# Antibody Fv variants against a bacterial HTH arsR-type domain-containing protein

Target, the HTH arsR-type domain-containing protein: MFNELDPILNSPVRLAVMSILLTVKHAQFNDLLKETQTTQGNLSHQLKKLQEAGYVQIQKTFKNNYPLTIIHISETGKKAFEVYVENIKTYLHLNENNT

Starting Fv, numbered sequentially along each chain: VH: EVQLVQSGAEVKKPGSSVKVSCKASGGTFSNLDFSWVRQAPGQGLEWMGGILTKNDSTNYAQKFQGRVTITADESTSTAYMELSSLRSEDTAVYYCAREDDITFGFDSWGQGTLVTVSS VL: NFMLTQPHSVSESPGKTVTISCTRSSGDIKSYVVYWYQQRPGSAPTTVIYRADMRMSGVPDRFSGSIDSSSNSASLTISGLKTEDEADYYCQSYDNSSTDLVFGGGTKLTVL

Co-folded model of the target and the binder:
Amino acid sequence: MFNELDPILNSPVRLAVMSILLTVKHAQFNDLLKETQTTQGNLSHQLKKLQEAGYVQIQKTFKNNYPLTIIHISETGKKAFEVYVENIKTYLHLNENNT
Amino acid sequence: EVQLVQSGAEVKKPGSSVKVSCKASGGTFSNLDFSWVRQAPGQGLEWMGGILTKNDSTNYAQKFQGRVTITADESTSTAYMELSSLRSEDTAVYYCAREDDITFGFDSWGQGTLVTVSS
Amino acid sequence: NFMLTQPHSVSESPGKTVTISCTRSSGDIKSYVVYWYQQRPGSAPTTVIYRADMRMSGVPDRFSGSIDSSSNSASLTISGLKTEDEADYYCQSYDNSSTDLVFGGGTKLTVL
Repeated sequence: MFNELDPILNSPVRLAVMSILLTVKHAQFNDLLKETQTTQGNLSHQLKKLQEAGYVQIQKTFKNNYPLTIIHISETGKKAFEVYVENIKTYLHLNENNT
Repeated sequence: EVQLVQSGAEVKKPGSSVKVSCKASGGTFSNLDFSWVRQAPGQGLEWMGGILTKNDSTNYAQKFQGRVTITADESTSTAYMELSSLRSEDTAVYYCAREDDITFGFDSWGQGTLVTVSS
Repeated sequence: NFMLTQPHSVSESPGKTVTISCTRSSGDIKSYVVYWYQQRPGSAPTTVIYRADMRMSGVPDRFSGSIDSSSNSASLTISGLKTEDEADYYCQSYDNSSTDLVFGGGTKLTVL
């Protein structure tokens, strides 16, 4: 029987955000917006869902008096992504060469 | 839902200071970020500065740097804006606004406080 | 620093559709979040569109927001215009290279 895919991560934009953050540890909002190719409203909405799940921390700051939003991956988020990847392999018949 | 209630209208003399309060209800105050925006008669909206309450971090518009101080008091759930060295051109309605928790836009507004500077 | 340019005024008949533009002078409009505020005469502003295209709770679905990368602009569209839509409308944004949060100059909407 196929294991349930984490509904928080089973979203193209949320999955992409988590994938990027695993690589870079943290990213600015505008960088994630460029990389995910989504709208401002949608990205903001998806980041809120990730934060509510405890998978990211969102830090607003006035770095050098400039407004900046930084998104950090949490340890919980990293582990959740690893579980998601293992579960989706079952749907893909253990395809190690792909996502 | 976060609601913002501001202090009442003030009449001030040139050279004095004014301190406007903004009491927040709803939500957890330490998670609320605030901006102050003013509007002179017949004019548009003008950002003055803001505070990120979690970090007690402030930023002020270049125009008001050195004259404006923005603070927050968690014990009373109240944000403050103080403007010093008042001039007649500071006559305006002053608004507090709650910032979005992810971005720097405003999702709630106070009712406004009229500050009149006249001799 | 960047500026947000709005038309000074727009007008249209009840039941019609109007679009209010907000053009960003520098930096990519897609990269920084845009908000829209409504201000009726004698009243405080209220937020109608947050994060470019999301309606605030209680805002009629005839209000919509969009981004056009080719013109580097955001738009507020109001369909089925009603007389209560007569107000001033402001866009607002920021970026990582400006200390100030920036408002557009405002647009007076008249419903004739």

All structures and binding outcomes here are computed predictions, not assay results.

## Heavy Asn59Met/light Ser31Leu

Heavy Asn59 contacts target Phe62 and hydrogen-bonds to the Asn65 backbone; light Ser31 only grazes the target. With both replacements, predicted affinity is higher, and the variant becomes the template, the best design so far. Met59 trades the hydrogen bond for packing on target Tyr66 and Pro67, while Leu31 meets target Leu33 and Lys34. Added nonpolar contact probably helps.

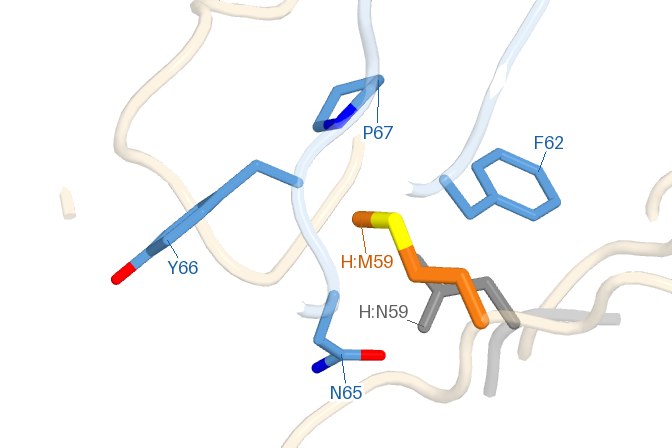
Heavy Asn59Met (old side chain gray, new orange) with target Phe62, Asn65, Tyr66 and Pro67 (blue). These views use one predicted model apiece and draw its polar contacts as dashes; a bond that most other predictions lack is treated as absent in the text.

## Heavy Leu52Asp/light Asp53Pro

Heavy Leu52 lies against target Lys60, Thr61 and Phe62; light Asp53 makes little contact. Computed binding goes down. Asp52 hydrogen-bonds to target Thr61 but leaves Lys60, and light Arg51 loses its backbone bond to target Gly41. Reduced packing or a proline-constrained loop could be responsible.

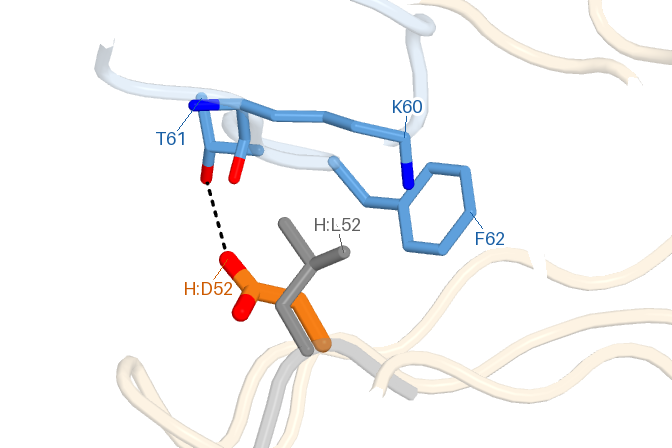
Heavy Leu52Asp with target Lys60, Thr61 and Phe62.

## Heavy Thr103Gly/light Val33Leu

Both original residues touch target Phe29, and the Thr103 backbone bonds to target Lys60. The pair is predicted to strengthen binding and joins the template. Gly103 keeps the backbone bond, while light Leu33 also reaches target Gln40. Shrinking one side chain may make room for the other.

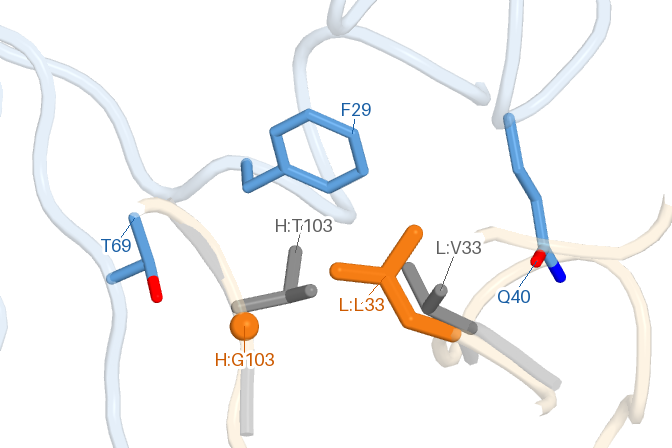
Heavy Thr103Gly/light Val33Leu with target Phe29, Gln40 and Thr69.

## Light Arg51Gln/Asn96Phe

Arg51 hydrogen-bonds to target Gly41 and Ser44, and Asn96 to target Gln28 and Asn30. Predicted affinity is lower. Gln51 preserves both of its bonds, whereas Phe96 offers only packing, suggesting that this polar patch prefers a hydrogen-bonding partner.

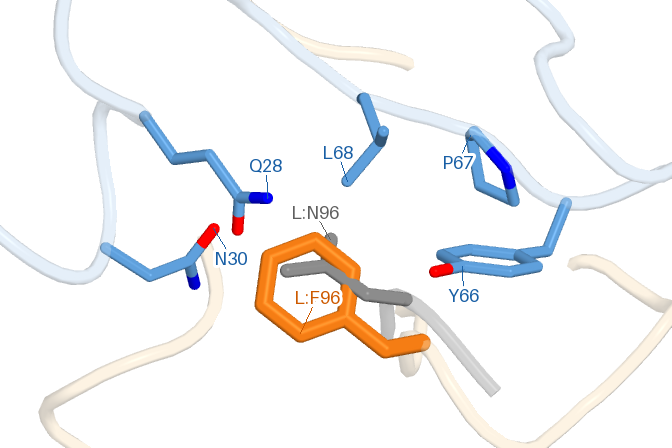
Light Asn96Phe with target Gln28, Asn30 and Leu68.

## Heavy Glu99Tyr/light Ser98Asn

Heavy Glu99 forms a salt bridge with target Lys60; light Ser98 is peripheral. Computed binding is essentially unchanged, so the template stays. Tyr99 rests against target Phe62, perhaps offsetting the lost charge pair.

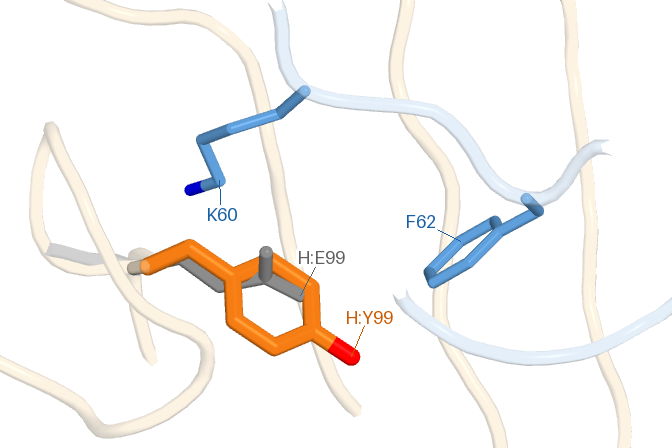
Heavy Glu99Tyr with target Lys60 and Phe62.

## Heavy Phe104Tyr/light Arg51Lys

Heavy Phe104 sits among target Lys60, Phe62, Pro67 and Leu68; light Arg51 engages target Gly41 and Ser44. Predicted affinity is much lower. Lys51 retains those partners, but Tyr104 leaves target Lys60 and Phe62 and bonds to the Pro67 and Thr69 backbones. Heavy Asp101 also loses its salt bridge to target Lys48. Satisfying the hydroxyl may displace CDR-H3.

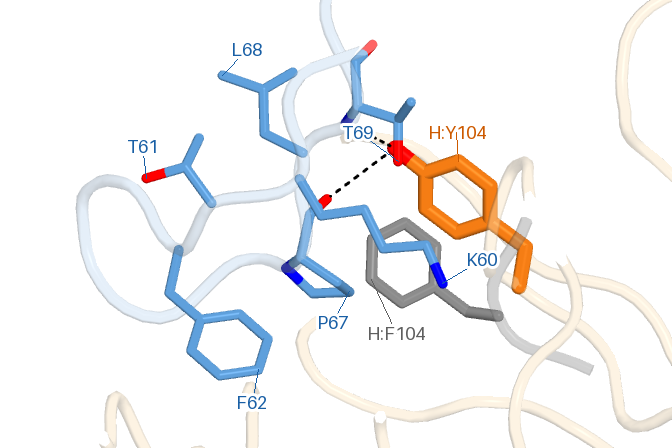
Heavy Phe104Tyr with target Lys60, Phe62, Pro67 and Thr69.

## Light Ile29Arg/Tyr94Ile

The Ile29 backbone bonds to target Gln40, and Tyr94 contacts target Pro67. Computed binding goes down sharply. Ile94 still meets the proline, but Arg29 has no stable contact, and the bonds to target Gln40 shift along CDR-L1. Ile29 may support that loop's shape.

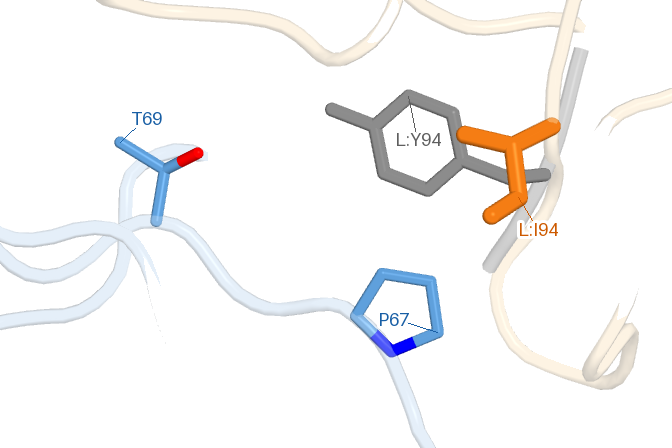
Light Tyr94Ile with target Pro67 and Thr69.

## Heavy Asp100Lys/light Ala52Asn/light Ser97Ile

The heavy Asp100 backbone bonds to target Lys60, light Ala52 touches target Gln40, and light Ser97 skims target Tyr66. These replacements are predicted to weaken binding greatly. The complex cannot be modelled reliably, so contacts offer no explanation.

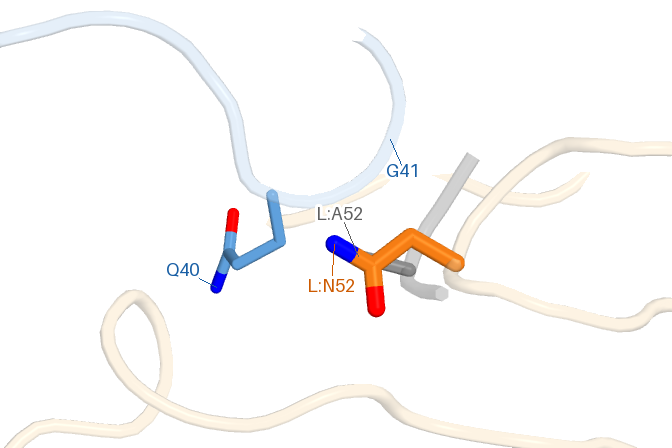
Light Ala52Asn with target Gln40 and Gly41.

## Heavy Gly103Trp/light Ala52Gln/light Ser98Glu

Heavy Gly103 bonds to target Lys60, light Ala52 meets target Gln40, and light Ser98 lies at the rim. Predicted affinity is far lower. Trp103 reaches target Phe29, Ser44, Leu47 and Thr69, but heavy Ile102 loses the first two. The indole appears to compete with its neighbour for space.

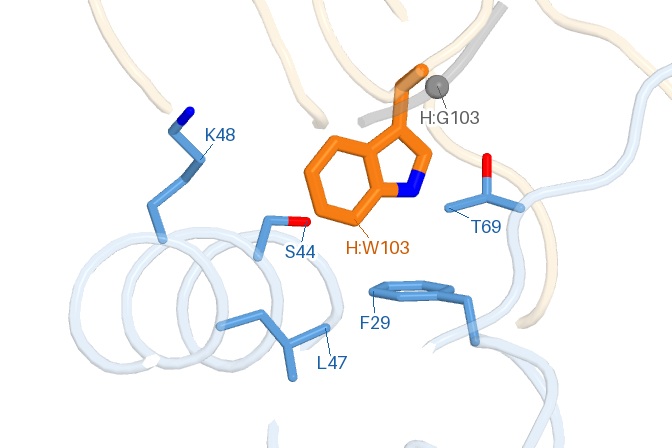
Heavy Gly103Trp with target Phe29, Ser44, Leu47 and Thr69.

## Heavy Phe104Ile/light Asp53Phe/light Tyr94Phe

Heavy Phe104 and light Tyr94 share target Pro67, while light Asp53 brushes target Thr39 and Gly41. Computed binding goes down steeply, and no dependable pose emerges. Losing the ring at heavy 104 is one possible cause, though no contacts confirm it.

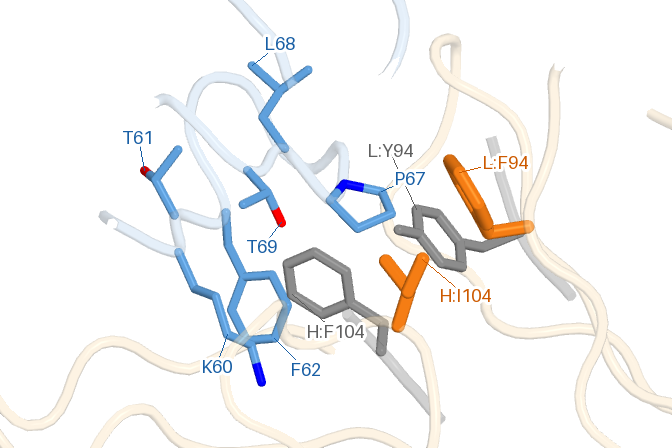
Heavy Phe104Ile/light Tyr94Phe, overlaid on the template's pose, with target Lys60, Phe62, Pro67 and Leu68.

## Heavy Gly103Tyr/light Leu31Glu

Heavy Gly103 bonds to target Lys60; light Leu31 covers target Leu33 and Lys34. The pair is predicted to weaken binding substantially. Glu31 gains a salt bridge to target Lys34 but leaves target Leu33. Tyr103 takes over target Phe29 and Ser44 from heavy Ile102, again suggesting crowding.

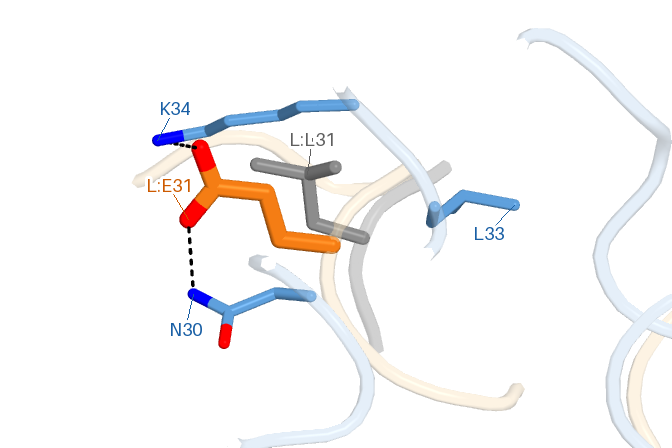
Light Leu31Glu with target Asn30, Leu33 and Lys34.

## Heavy Met59Asn/heavy Phe104Trp/light Ala52Gly

Heavy Met59 and Phe104 both contact target Phe62 and Pro67, and light Ala52 touches target Gln40. Predicted affinity is higher, and all three replacements enter the template. Asn59 restores its bond to the target Asn65 backbone. Trp104 keeps the phenylalanine's contacts, adds target Thr61 and hydrogen-bonds to Thr69, while the Gly52 backbone bonds to target Gln40. A closer fit at either site may contribute, but no replacement is tested alone.

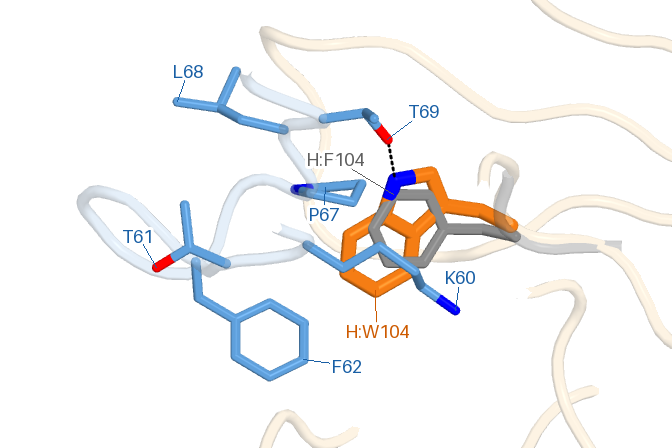
Heavy Phe104Trp with target Lys60 to Phe62 and Pro67 to Thr69.

## Light Leu33Phe/Arg51His/Asp95Met

Light Leu33 contacts target Phe29 and Gln40, Arg51 meets target Gly41 and Ser44, and Asp95 scarcely reaches target Pro67. Computed binding holds about level, and the template is retained. Phe33 exchanges target Gln40 for Ser44, and His51 keeps the backbone bond to target Gly41. Gains and losses seem to balance.

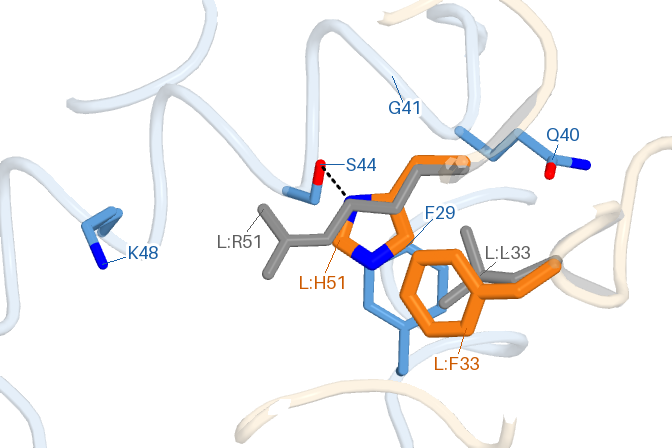
Light Leu33Phe/Arg51His with target Phe29, Gln40, Gly41 and Ser44.

## Light Ile29Tyr/Tyr32Gln

Both original backbones bond to target Gln40, and Tyr32 also touches target Asn30. Predicted affinity is lower. Gln32 preserves its contacts, but Tyr29 and light Lys30 no longer bond to target Gln40. As with arginine, replacing Ile29 may distort CDR-L1.

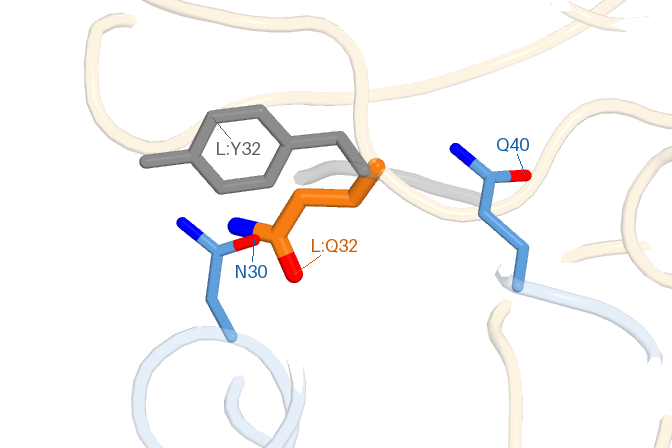
Light Tyr32Gln with target Asn30 and Gln40.

## Heavy Ile102Phe/Gly103Arg

Ile102 nestles among target Phe29, Ser44, Lys48 and Ile58; Gly103 bonds to target Lys60. Computed binding goes down markedly. Phe102 keeps its partners, but Arg103 loses the backbone bond to that lysine, and heavy Asn59 separates from target Asn65. Bulk at heavy 103 is again a plausible cause, here with positive charge beside a lysine.

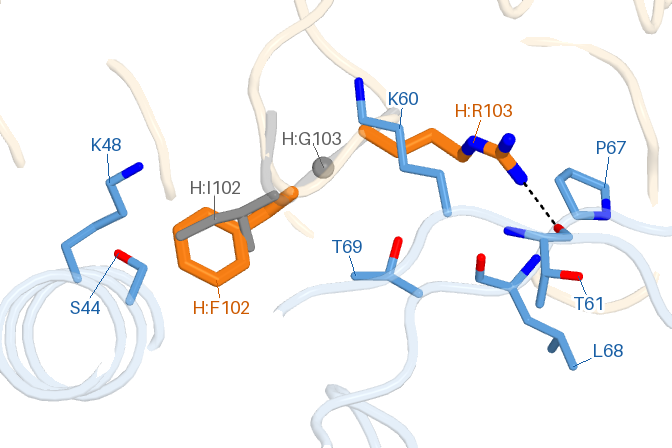
Heavy Ile102Phe/Gly103Arg with target Ser44, Lys48, Lys60, Thr61 and Pro67.

## Light Val34Tyr/Ser97Phe

The Val34 backbone bonds to target Gln40; Ser97 grazes target Tyr66. The replacements are predicted to weaken binding. Neither ring makes appreciable contact, and light positions 34, 51 and 52 lose backbone bonds to target Gln40 or Gly41. Tyr34 probably crowds this network.

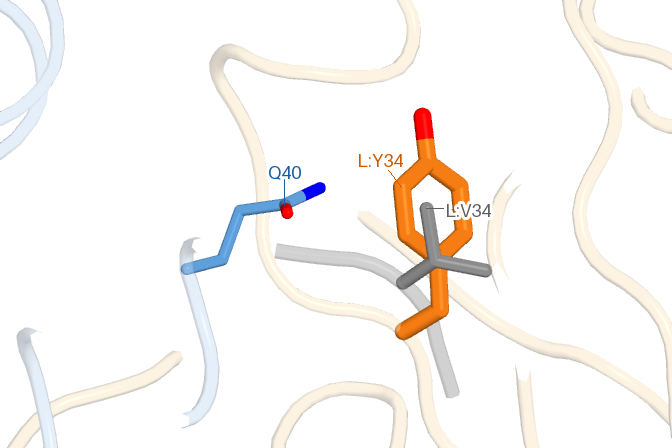
Light Val34Tyr with target Gln40.

## Heavy Ile102Glu/heavy Trp104Met/light Ser98Met

Heavy Ile102 touches target Phe29, Ser44, Lys48 and Ile58, heavy Trp104 spans the target strands bearing Phe62 and Thr69, and light Ser98 is marginal. Predicted affinity is much lower. Glu102 bonds to target Ser44 but leaves Phe29 and Lys48, while Met104 loses target Thr61, Phe62 and Thr69. Poorer central packing is the likely reason.

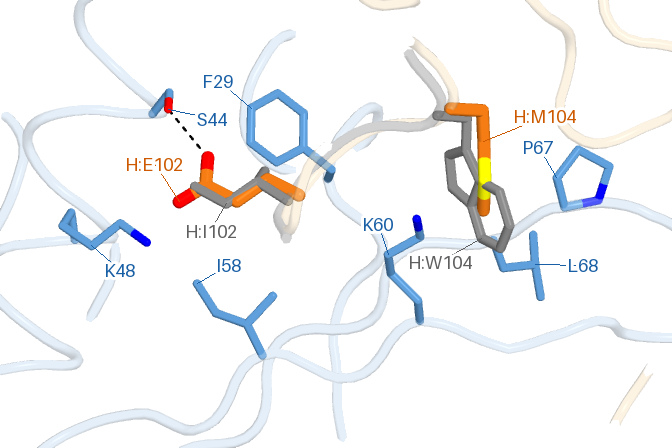
Heavy Ile102Glu/Trp104Met with target Phe29, Ser44, Lys48, Ile58, Lys60 and Pro67.

## Heavy Thr103Gly/Phe104Trp with light Ser31Leu/Val33Leu/Ala52Gly

The best design overall carries these five replacements, with heavy 59 back at asparagine. Its predicted affinity is far higher than that of the starting Fv, and its interface is modelled with confidence.

Final sequence: VH: EVQLVQSGAEVKKPGSSVKVSCKASGGTFSNLDFSWVRQAPGQGLEWMGGILTKNDSTNYAQKFQGRVTITADESTSTAYMELSSLRSEDTAVYYCAREDDIGWGFDSWGQGTLVTVSS VL: NFMLTQPHSVSESPGKTVTISCTRSSGDIKLYLVYWYQQRPGSAPTTVIYRGDMRMSGVPDRFSGSIDSSSNSASLTISGLKTEDEADYYCQSYDNSSTDLVFGGGTKLTVL

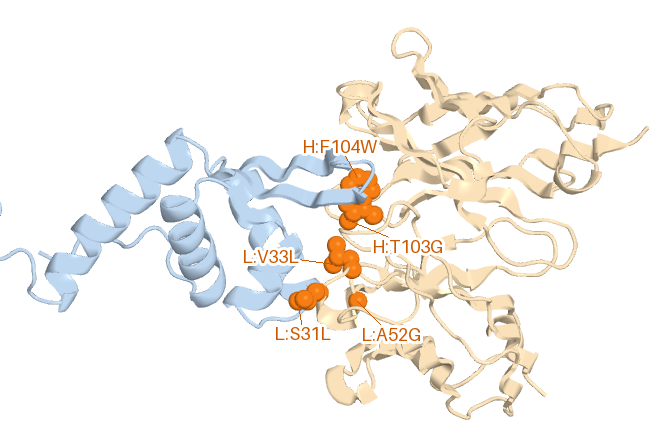
The final complex, with the target pale blue, the binder pale orange and side chains that differ from the start as orange spheres.

Because replacements always come in groups, preferences at single positions are inferences. On the heavy chain, the predictions favor hydrophobic Ile102, glycine at 103, and an aromatic residue at 104 that keeps contact with target Phe62, with tryptophan in the best design. Around this core, heavy Asp33 and Glu99 pair with target Lys60, although Glu99 appears replaceable, and heavy Asp101 pairs with target Lys48. Heavy Leu52 and Asn59 help cover target Phe62.

On the light chain, the predictions favor residues that preserve the backbone hydrogen bonds around target Gln40: Ile29, compact Val34 and Gly52. Nonpolar side chains suit light 31 and 33, Tyr94 lies against target Pro67, and polar Asn96 complements target Asn30.

The predictions disfavor bulk at heavy 103, acidic residues at heavy 52 or 102, tyrosine or aliphatic residues at heavy 104, and large replacements at light 29 or 34. A new hydrogen bond or salt bridge seldom appears to repay disturbed packing or lost backbone bonds.